# Fitting a minibinder to a RelE family toxin

A tryptophan on a helix beside a beta strand was the most distinctive residue of this site. The target was a type II toxin-antitoxin system RelE family toxin from Acetobacteraceae, and the binder was a 72-residue miniprotein.

Target sequence: MTSTSYEIGFSEPALKAWRKLDNTIKIQFKKKLEKLKDDPRAAPLLAGPLHGLYKIKLRDSGYRLVYAVKDSEVMILVVNVGRRNHDQVYDDIGEGDF

Starting binder: ELRRVRFYVFSRKGELRWADFEVDADDPARPVGAYPFERGPRPPPLADSSSDDTLDLLLNPDPVVEAWEAAQ

A model of the two together, with the target as the first chain:
């Protein structure tokens, strides 16, 4: 109870993308987001020009969720969710450019 | 039994928006009531909110999306 718990918010595009996810994917991300509320910087930072963004991956399905930590609002802002594209350019960009 | 749950959305301009929903503990993913989206620098805190209930809205986001589209 003494630690600060962050709230979860979604960008408009991320909410629409979230709506399209299978329920099993939603459940898996929900569990990870629940844990992040108490430790919002537990996930790896993205590399590249997207300063300060974090990424959560679901290893079995290839889905990823990208979020920002907004300390002044005490919020985790989900900015993207979706399946990693198998396009080699996007895979390199996603791995090296985020 | 009924709880008030808040869902937060950031607009395309980066503005914080939120809406409250009334949920039944027996089916928290299907709200029984909804309030319009509001905006401002910060919402007032919910007096008795449960953080896990907000995440339960994620399993059925249609009411949130509908409320958001109505506010646009």
């Amino acid at each position: 109870m003494t630690s600060t718990s962050y709230e979860i918010g979604f960008s408009e595009p991320a909410l629409k993308a979230w709506r399209k996810l299978d329920n099993t994917i939603k459940i898996q991300f929900k569990k990870k987001l629940e844990k992040l509320k108490d430790d919002p910087r537990a996930a790896p930072l993205l590399a590249g020009p997207l300063h300060g963004l974090y990424k959560i991956k679901l290893r079995d399905s290839g889905y990823r969720l990208v979020y920002a930590v907004k300390d002044s609002e005490v919020m985790i802002l989900v900015v993207n969710v979706g399946r990693r594209n198998h396009d080699q350019v996007y895979d390199d960009i996603g791995e090296g450019d985020f | 039994e009924l709880r008030r749950v808040r869902f937060y959305v950031f607009s395309r301009k980066g503005e914080l928006r939120w809406a409250d929903f009334e949920v039944d503990a027996d089916d928290p993913a299907r709200p029984v009531g909804a309030y319009p989206f509001e905006r401002g620098p910060r919402p007032p805190p919910l007096a008795d909110s449960s953080s896990d209930d907000t995440l339960d809205l994620l399993l059925n986001p249609d009411p949130v999306v509908e409320a958001w589209e109505a506010a646009q």

Every structure and outcome here was computed from a predicted interface, and none was measured.

At the outset, the binder's first strand paired with the target's backbone at F10 and E12. Its first helix lay against target I8, W18 and K30, and its second reached L15 and R19. Edits always refer to the binder, and we will compare each design with its parent, the best one up to that point.

## F7M+L16F

The status of F7M+L16F was predicted affinity on a par with the parent's. On the binder's first strand, M7 still touched target F10 but let go of L15. On the second, F16 met target M75 as leucine had. Both positions stayed hydrophobic, and the starting design remained the parent.

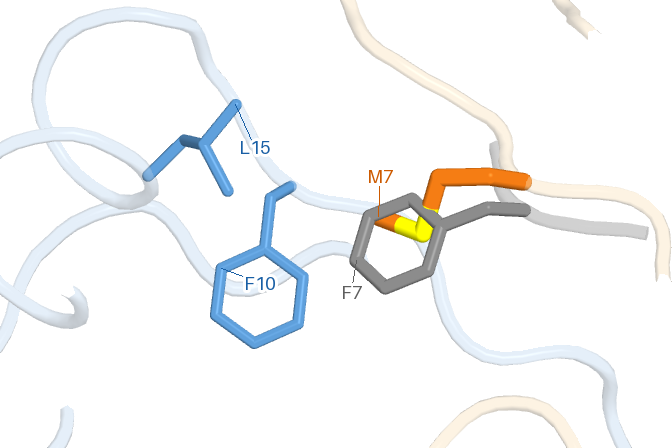
F7M beside target F10 and L15, with the old side chain gray, the new one orange and target residues blue. Throughout, dashed lines are the polar contacts of just the one model drawn; only those that persist from model to model count as bonds in the text.

## F10Y+R42M

With F10Y+R42M in place, predicted binding was stronger than the parent's. Binder Y10 preserved the strand pairing and the packing against target K70, M75 and L77. In a binder loop, R42 had only grazed target E73, whereas M42 settled against E7, E73 and M75. A flexible, uncharged chain plausibly fitted there more snugly, though neither edit was tested alone. Both were carried forward.

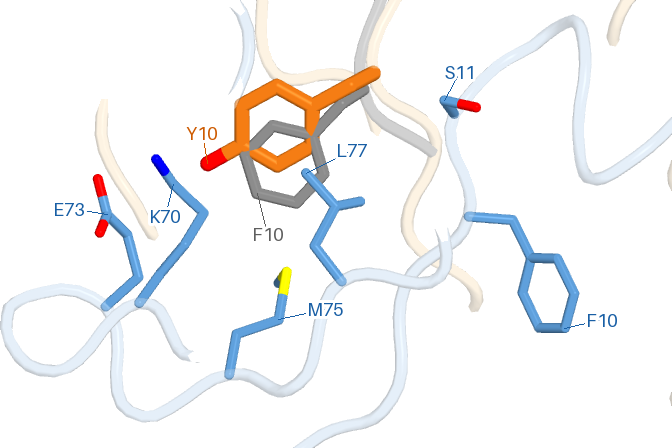
F10Y with target F10, S11, K70, E73, M75 and L77.

## F7L+L58A

Once the binder acquired F7L+L58A, the modelled complex was about as stable as before. L7 gave up the contacts with target F10 and L15. In the first helix, A58 still touched target F10 and W18 and kept the backbone hydrogen bond to W18. New polar contacts, including a salt bridge from binder E69 to target K16, may have offset the smaller side chains. The parent stood.

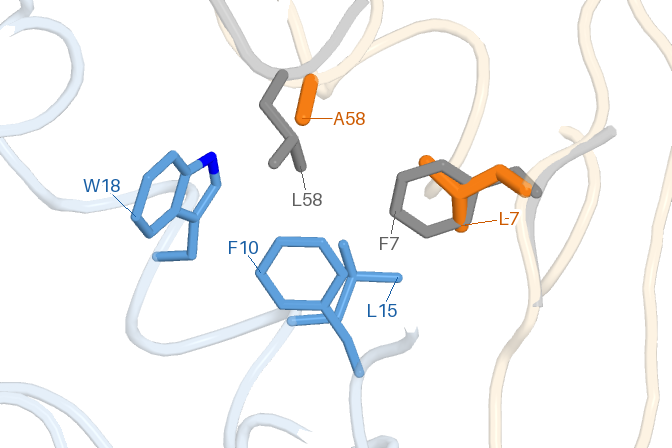
L58A and F7L near target F10, L15 and W18.

## M42L+L58E

For M42L+L58E, predicted affinity diminished. Branched L42 lost target E7 and only brushed E73 and M75. E58 held the backbone hydrogen bond but no longer nestled against target F10 and W18, aromatic rings that make poor company for a carboxylate. Either loss could have mattered, and neither edit was kept.

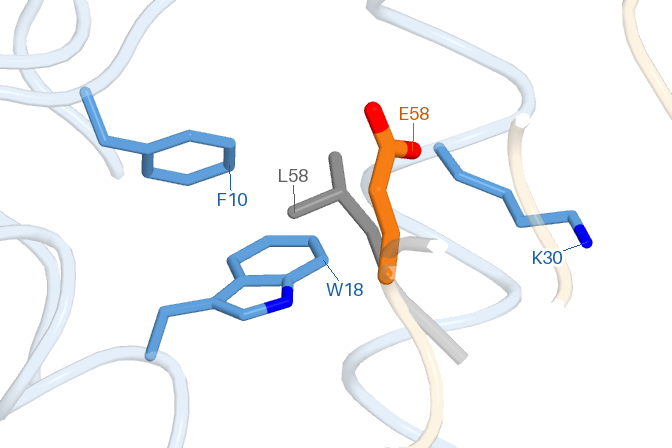
L58E with target F10, W18 and K30.

## V9H+L58G

With V9H+L58G, binding was predicted to be far weaker, and the binder could not be placed reliably. In the parent, strand residue V9 had rested on target E12, and L58 on F10 and W18. Glycine removes a side chain and loosens helices, while histidine adds polar bulk, but without a dependable structure these explanations remained guesses.

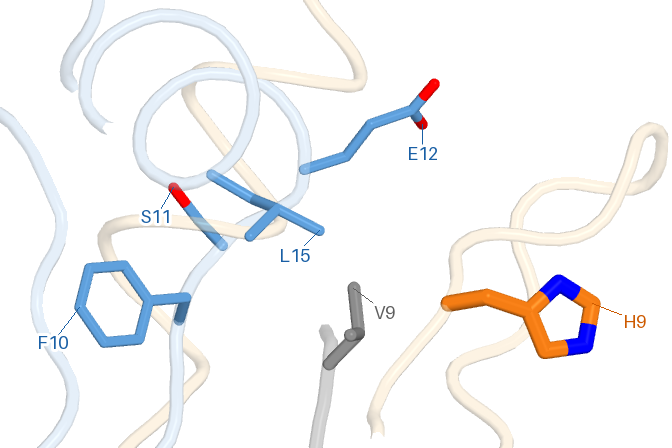
V9H, laid onto the parent's pose, near target F10, S11, E12 and L15.

## L55I+L58E

When the binder took on L55I+L58E, the computed complex became less stable. L55, in the first helix, had sat among target I8, K30, L33, E34 and K37; isoleucine, branching closer to the backbone, made no consistent contact. E58 left the aromatic rings for a salt bridge with target K30, while binder D56 lost its own bridge to that lysine. The design had swapped salt bridges and shed packing.

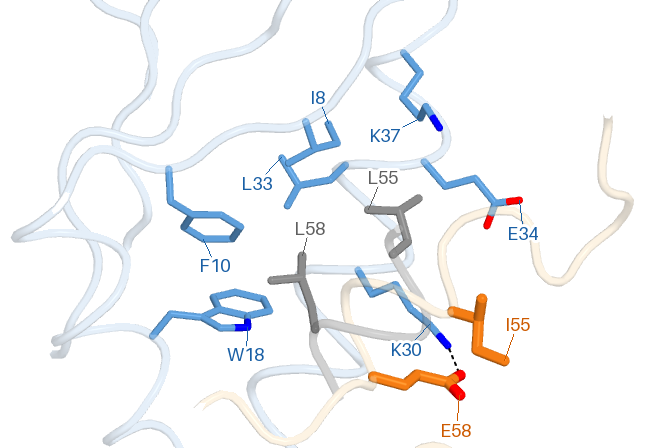
L58E and L55I among target I8, F10, W18, K30, L33, E34 and K37.

## L55K+L59K

Predicted affinity fell with L55K+L59K. K55 formed a salt bridge with target E34 but abandoned I8 and L33. A helical turn away, L59 had lain against target K26, I27 and K30, whereas K59 merely skimmed N23 and K26. The carbon stems of the target's lysines offer a greasy surface, which leucine probably used better than another positive charge could.

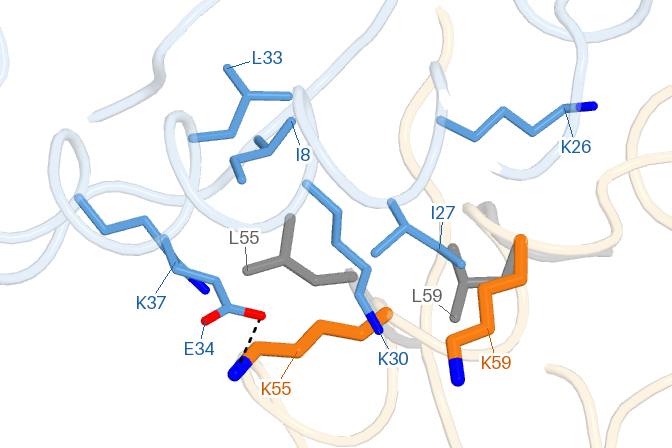
L55K and L59K with target I8, K26, I27, K30, L33, E34 and K37.

## F7D+P61M

With F7D+P61M in place, predicted binding was much weaker, and no trustworthy arrangement of the complex emerged. Aspartate put a charge where F7 had met the hydrophobic target residues F10 and L15. Methionine replaced a rigid proline in the second helix that had touched target W18, R19 and K26. Either could have been disruptive.

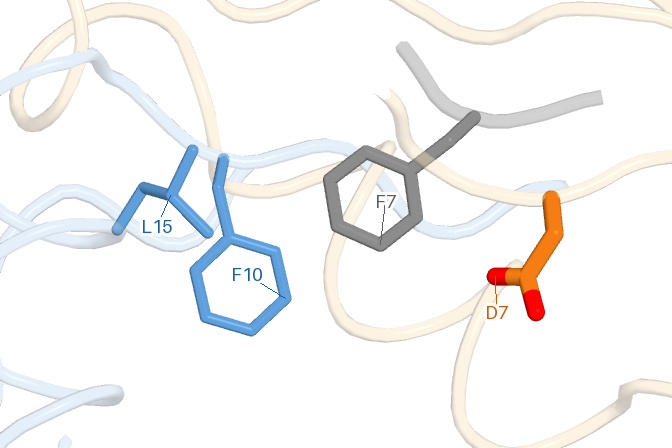
F7D, laid onto the parent's pose, beside target F10 and L15.

## S11Q+L58Q

Given S11Q+L58Q, the modelled complex was less stable. Strand residue Q11 hardly reached target E12, just like the serine, and Q58 retained leucine's contacts with target F10 and W18. Binder R12, however, lost its packing and salt bridge with target E12. That loss, or a polar amide against aromatic rings, may have been the cost.

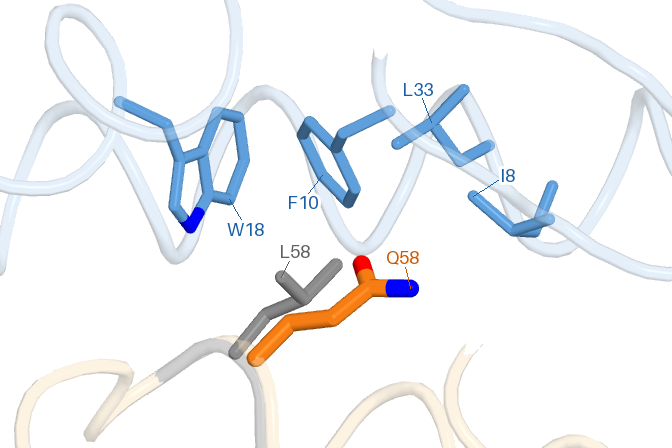
L58Q near target I8, F10, W18 and L33.

## L58F+P61W

The status of L58F+P61W was lower predicted affinity. F58 extended its reach to target I8. W61 picked up target F10 and L15, including a hydrogen bond to the L15 backbone, but left K26. Meanwhile binder L55 slipped off target L33, and V9 off E12. The large rings may have displaced their neighbors, though the contacts alone did not clearly explain the decline.

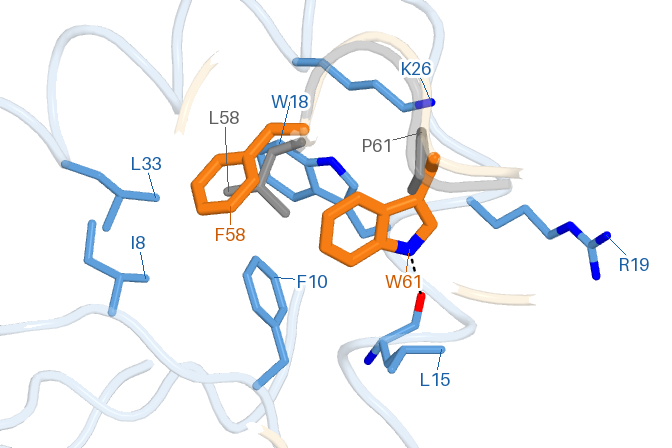
P61W and L58F among target I8, F10, L15, W18, R19, K26 and L33.

## Y10D+S51W

With Y10D+S51W, predicted binding was weaker than the parent's. In the first helix, S51 had touched only target K37, while W51 spread over Y6, E7, I8, L33 and other neighbors. But binder D10, though still paired with the target strand, lost K70 and M75, and binder R12 lost its bridge to target E12. Those losses may have outweighed whatever the tryptophan offered.

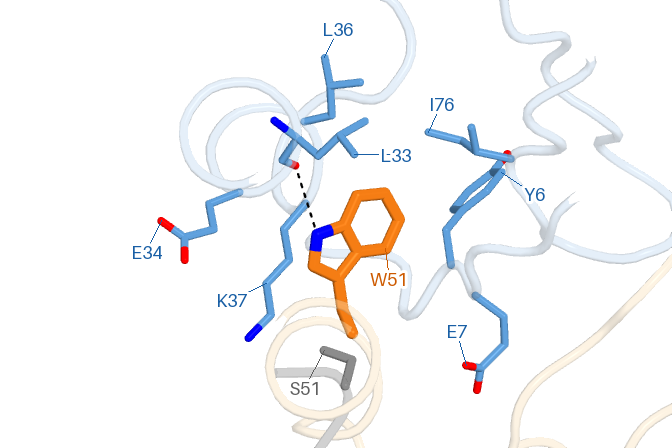
S51W with target Y6, E7, L33, E34, L36, K37 and I76.

## Y8L+Y10N

After the binder acquired Y8L+Y10N, the computed complex was less stable. Both strand positions kept their backbone hydrogen bonds, but L8 lost target E7, and N10 lost K70 and M75. Binder M42 also came away from target E7 and M75. Strand pairing alone apparently could not make up for the missing aromatic cover.

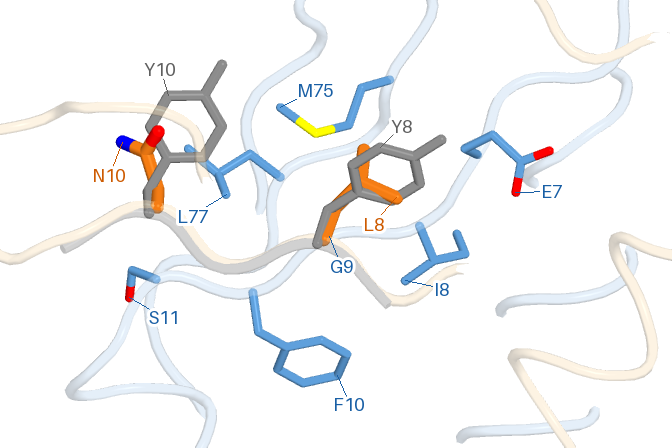
Y10N and Y8L against target E7, I8, G9, F10, S11, M75 and L77.

## V64G+V65I

For V64G+V65I, predicted affinity dropped. In the second helix, G64 lost valine's faint touch on target L15, while I65 still met L15 and R19. The larger change was at binder P61, which lost its packing against target W18, R19 and K26. Glycine may have loosened the helix, or the longer isoleucine may have shifted it.

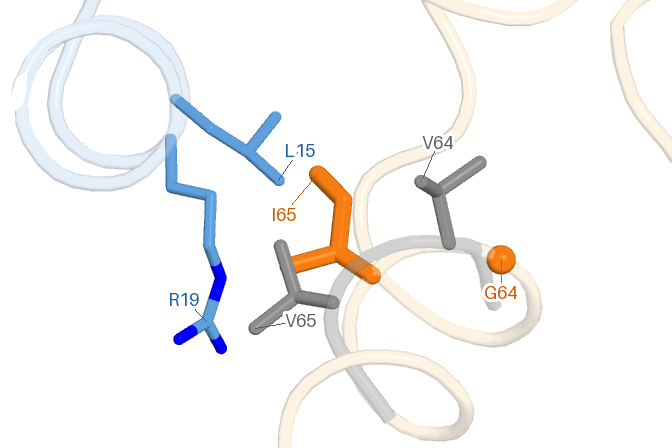
V65I and V64G beside target L15 and R19.

## M42A+V64F

With M42A+V64F in place, modelled binding was weaker. Alanine was too short to reach target E7, E73 and M75, and F64 found no lasting partner despite its size. Binder F7 and V9 lost packing too. As with leucine earlier, the result suggested that methionine's reach was useful at position 42, although both tests included a second edit.

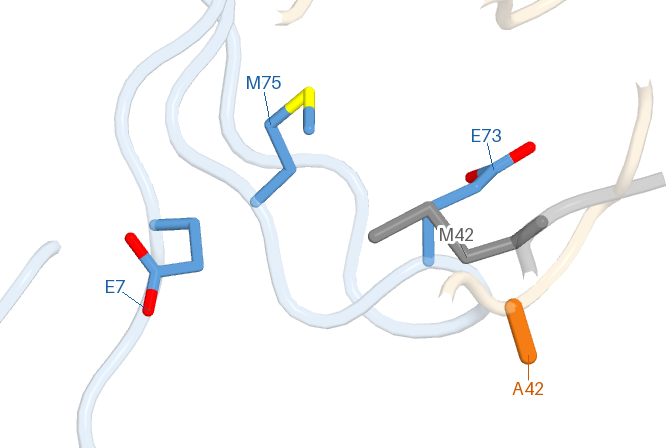
M42A with target E7, E73 and M75.

## L55F+W68Q

On acquiring L55F+W68Q, the binder formed a complex predicted to be less stable. F55 touched the same target residues as leucine, and Q68, in the second helix, kept tryptophan's hydrogen bond and packing with target E12. Yet binder D56 lost its bridge to target K30, and L59 left I27 and K30. The bulkier ring at 55 may have nudged the first helix away.

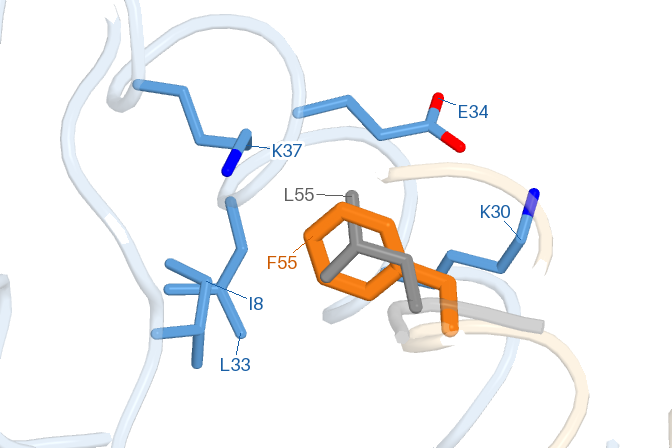
L55F among target I8, K30, L33, E34 and K37.

## Y10W+L58I

The status of Y10W+L58I was essentially unchanged predicted affinity. Binder W10 kept tyrosine's contacts and added target E73, while I58 kept leucine's and added L15. An aromatic ring and an aliphatic chain had each been replaced in kind, which probably explained the tolerance. The parent stayed.

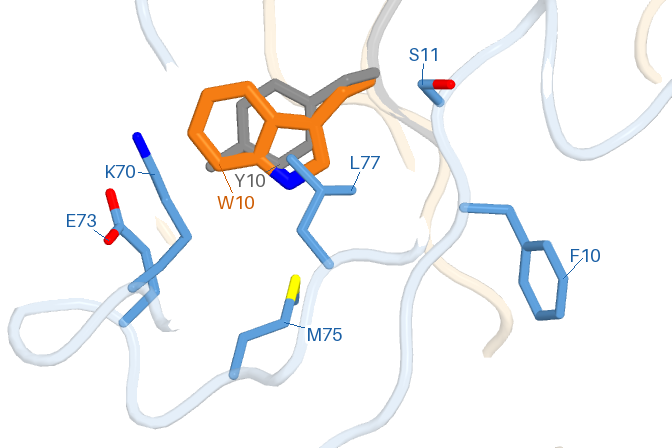
Y10W with target F10, S11, K70, E73, M75 and L77.

## R12Y+D62P

With R12Y+D62P, binding was predicted to be far weaker. Loop residue Y12 still lay against target E12 and P13 and made a backbone hydrogen bond, but could not replace arginine's salt bridge to E12. P62 gave up the bridge to target R19, and neighboring binder P61 lost W18 and K26. Besides removing charge pairs, the edits put consecutive prolines in the second helix, possibly distorting it.

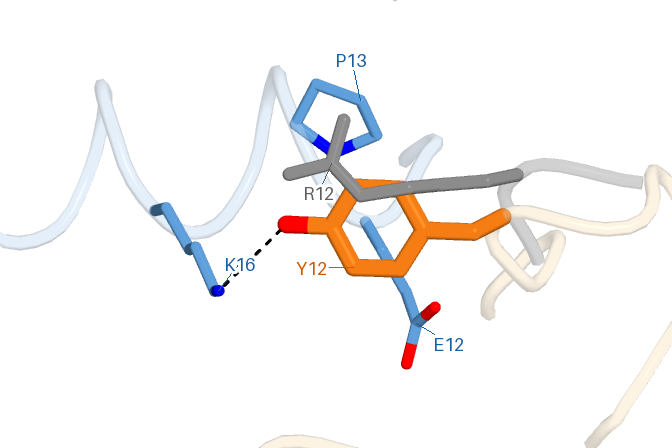
R12Y near target E12, P13 and K16.

## D48G+S51P

Once the binder acquired D48G+S51P, the modelled complex was more stable. Loop position 48 made no regular contact before or after. P51 gave up serine's hydrogen bond to target K37 but still rested against it, and added S5, Y6 and E7. Proline often suits the beginning of a helix, and glycine may have eased the approaching loop, so the credit could not be divided. This design became the parent.

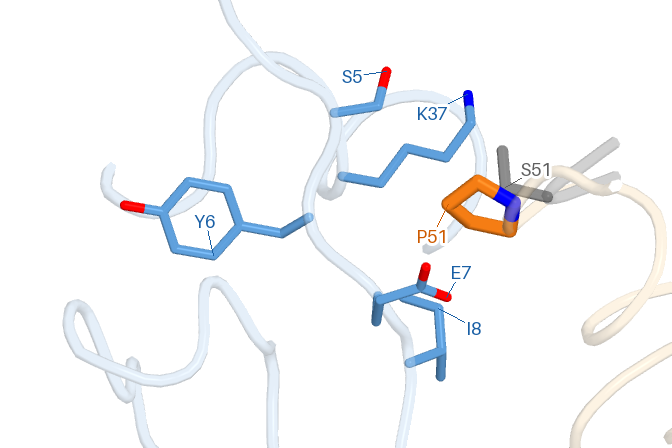
S51P with target S5, Y6, E7, I8 and K37.

## Y8F+D52S

For Y8F+D52S, predicted affinity held level. F8 preserved tyrosine's strand pairing and packing against target E7 and M75, suggesting that the hydroxyl was dispensable. In the first helix, D52 had bridged to target K37 while sitting near the like charge of E34; serine traded both for a hydrogen bond to E34. The exchange seemed roughly even, and the parent was retained.

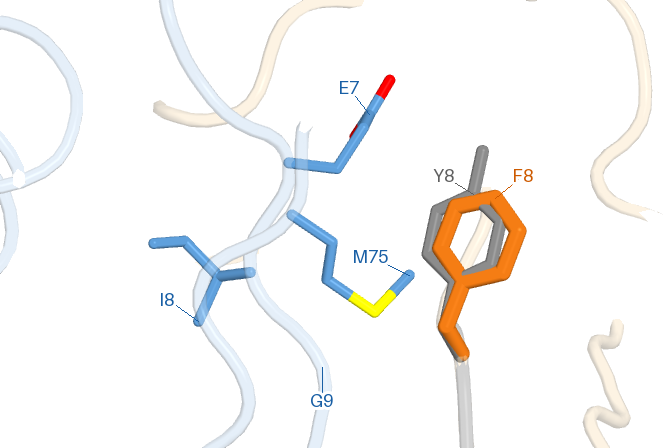
Y8F beside target E7, I8, G9 and M75.

## What this target wanted

The best design overall carried F10Y+R42M+D48G+S51P and was predicted to bind more strongly than the starting one.

Final binder: ELRRVRFYVYSRKGELRWADFEVDADDPARPVGAYPFERGPMPPPLAGSSPDDTLDLLLNPDPVVEAWEAAQ

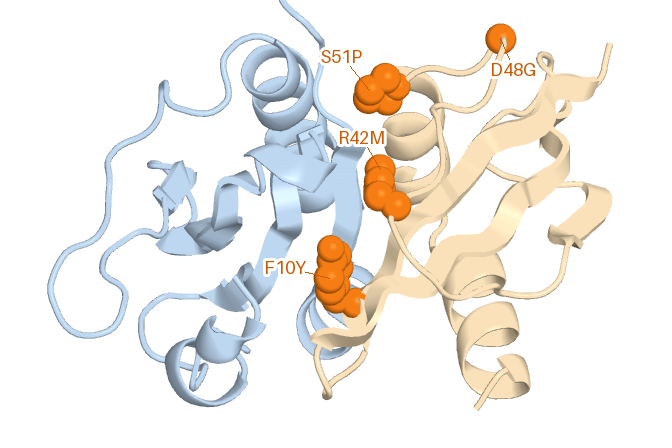
The whole final complex, with the target pale blue, the binder pale orange and side chains that differ from the start as orange spheres.

Since edits always came in pairs, the preferences at single positions were inferences. Along the target's strands, the predictions favored backbone pairing supported by aromatic rings at binder positions 8 and 10, a hydrophobic residue at 7, and methionine at 42 reaching target E7, E73 and M75.

In the first helix, they favored proline at 51, together with loop glycine 48, and leucines at 55 and 59 against target I8, L33, I27 and the lysine stems. Position 58, facing target F10 and W18, accepted alanine, leucine or isoleucine. In the second helix, the favored designs kept P61 against target W18 and V65 against L15, while binder D56 and D62 answered the charges of target K30 and R19.

The predictions disfavored designs that put charged or polar groups on the hydrophobic contacts, larger rings at 55, 58 or 61, glycine within the helices, or a second proline beside P61. Extra contacts offered little when neighboring residues lost their own.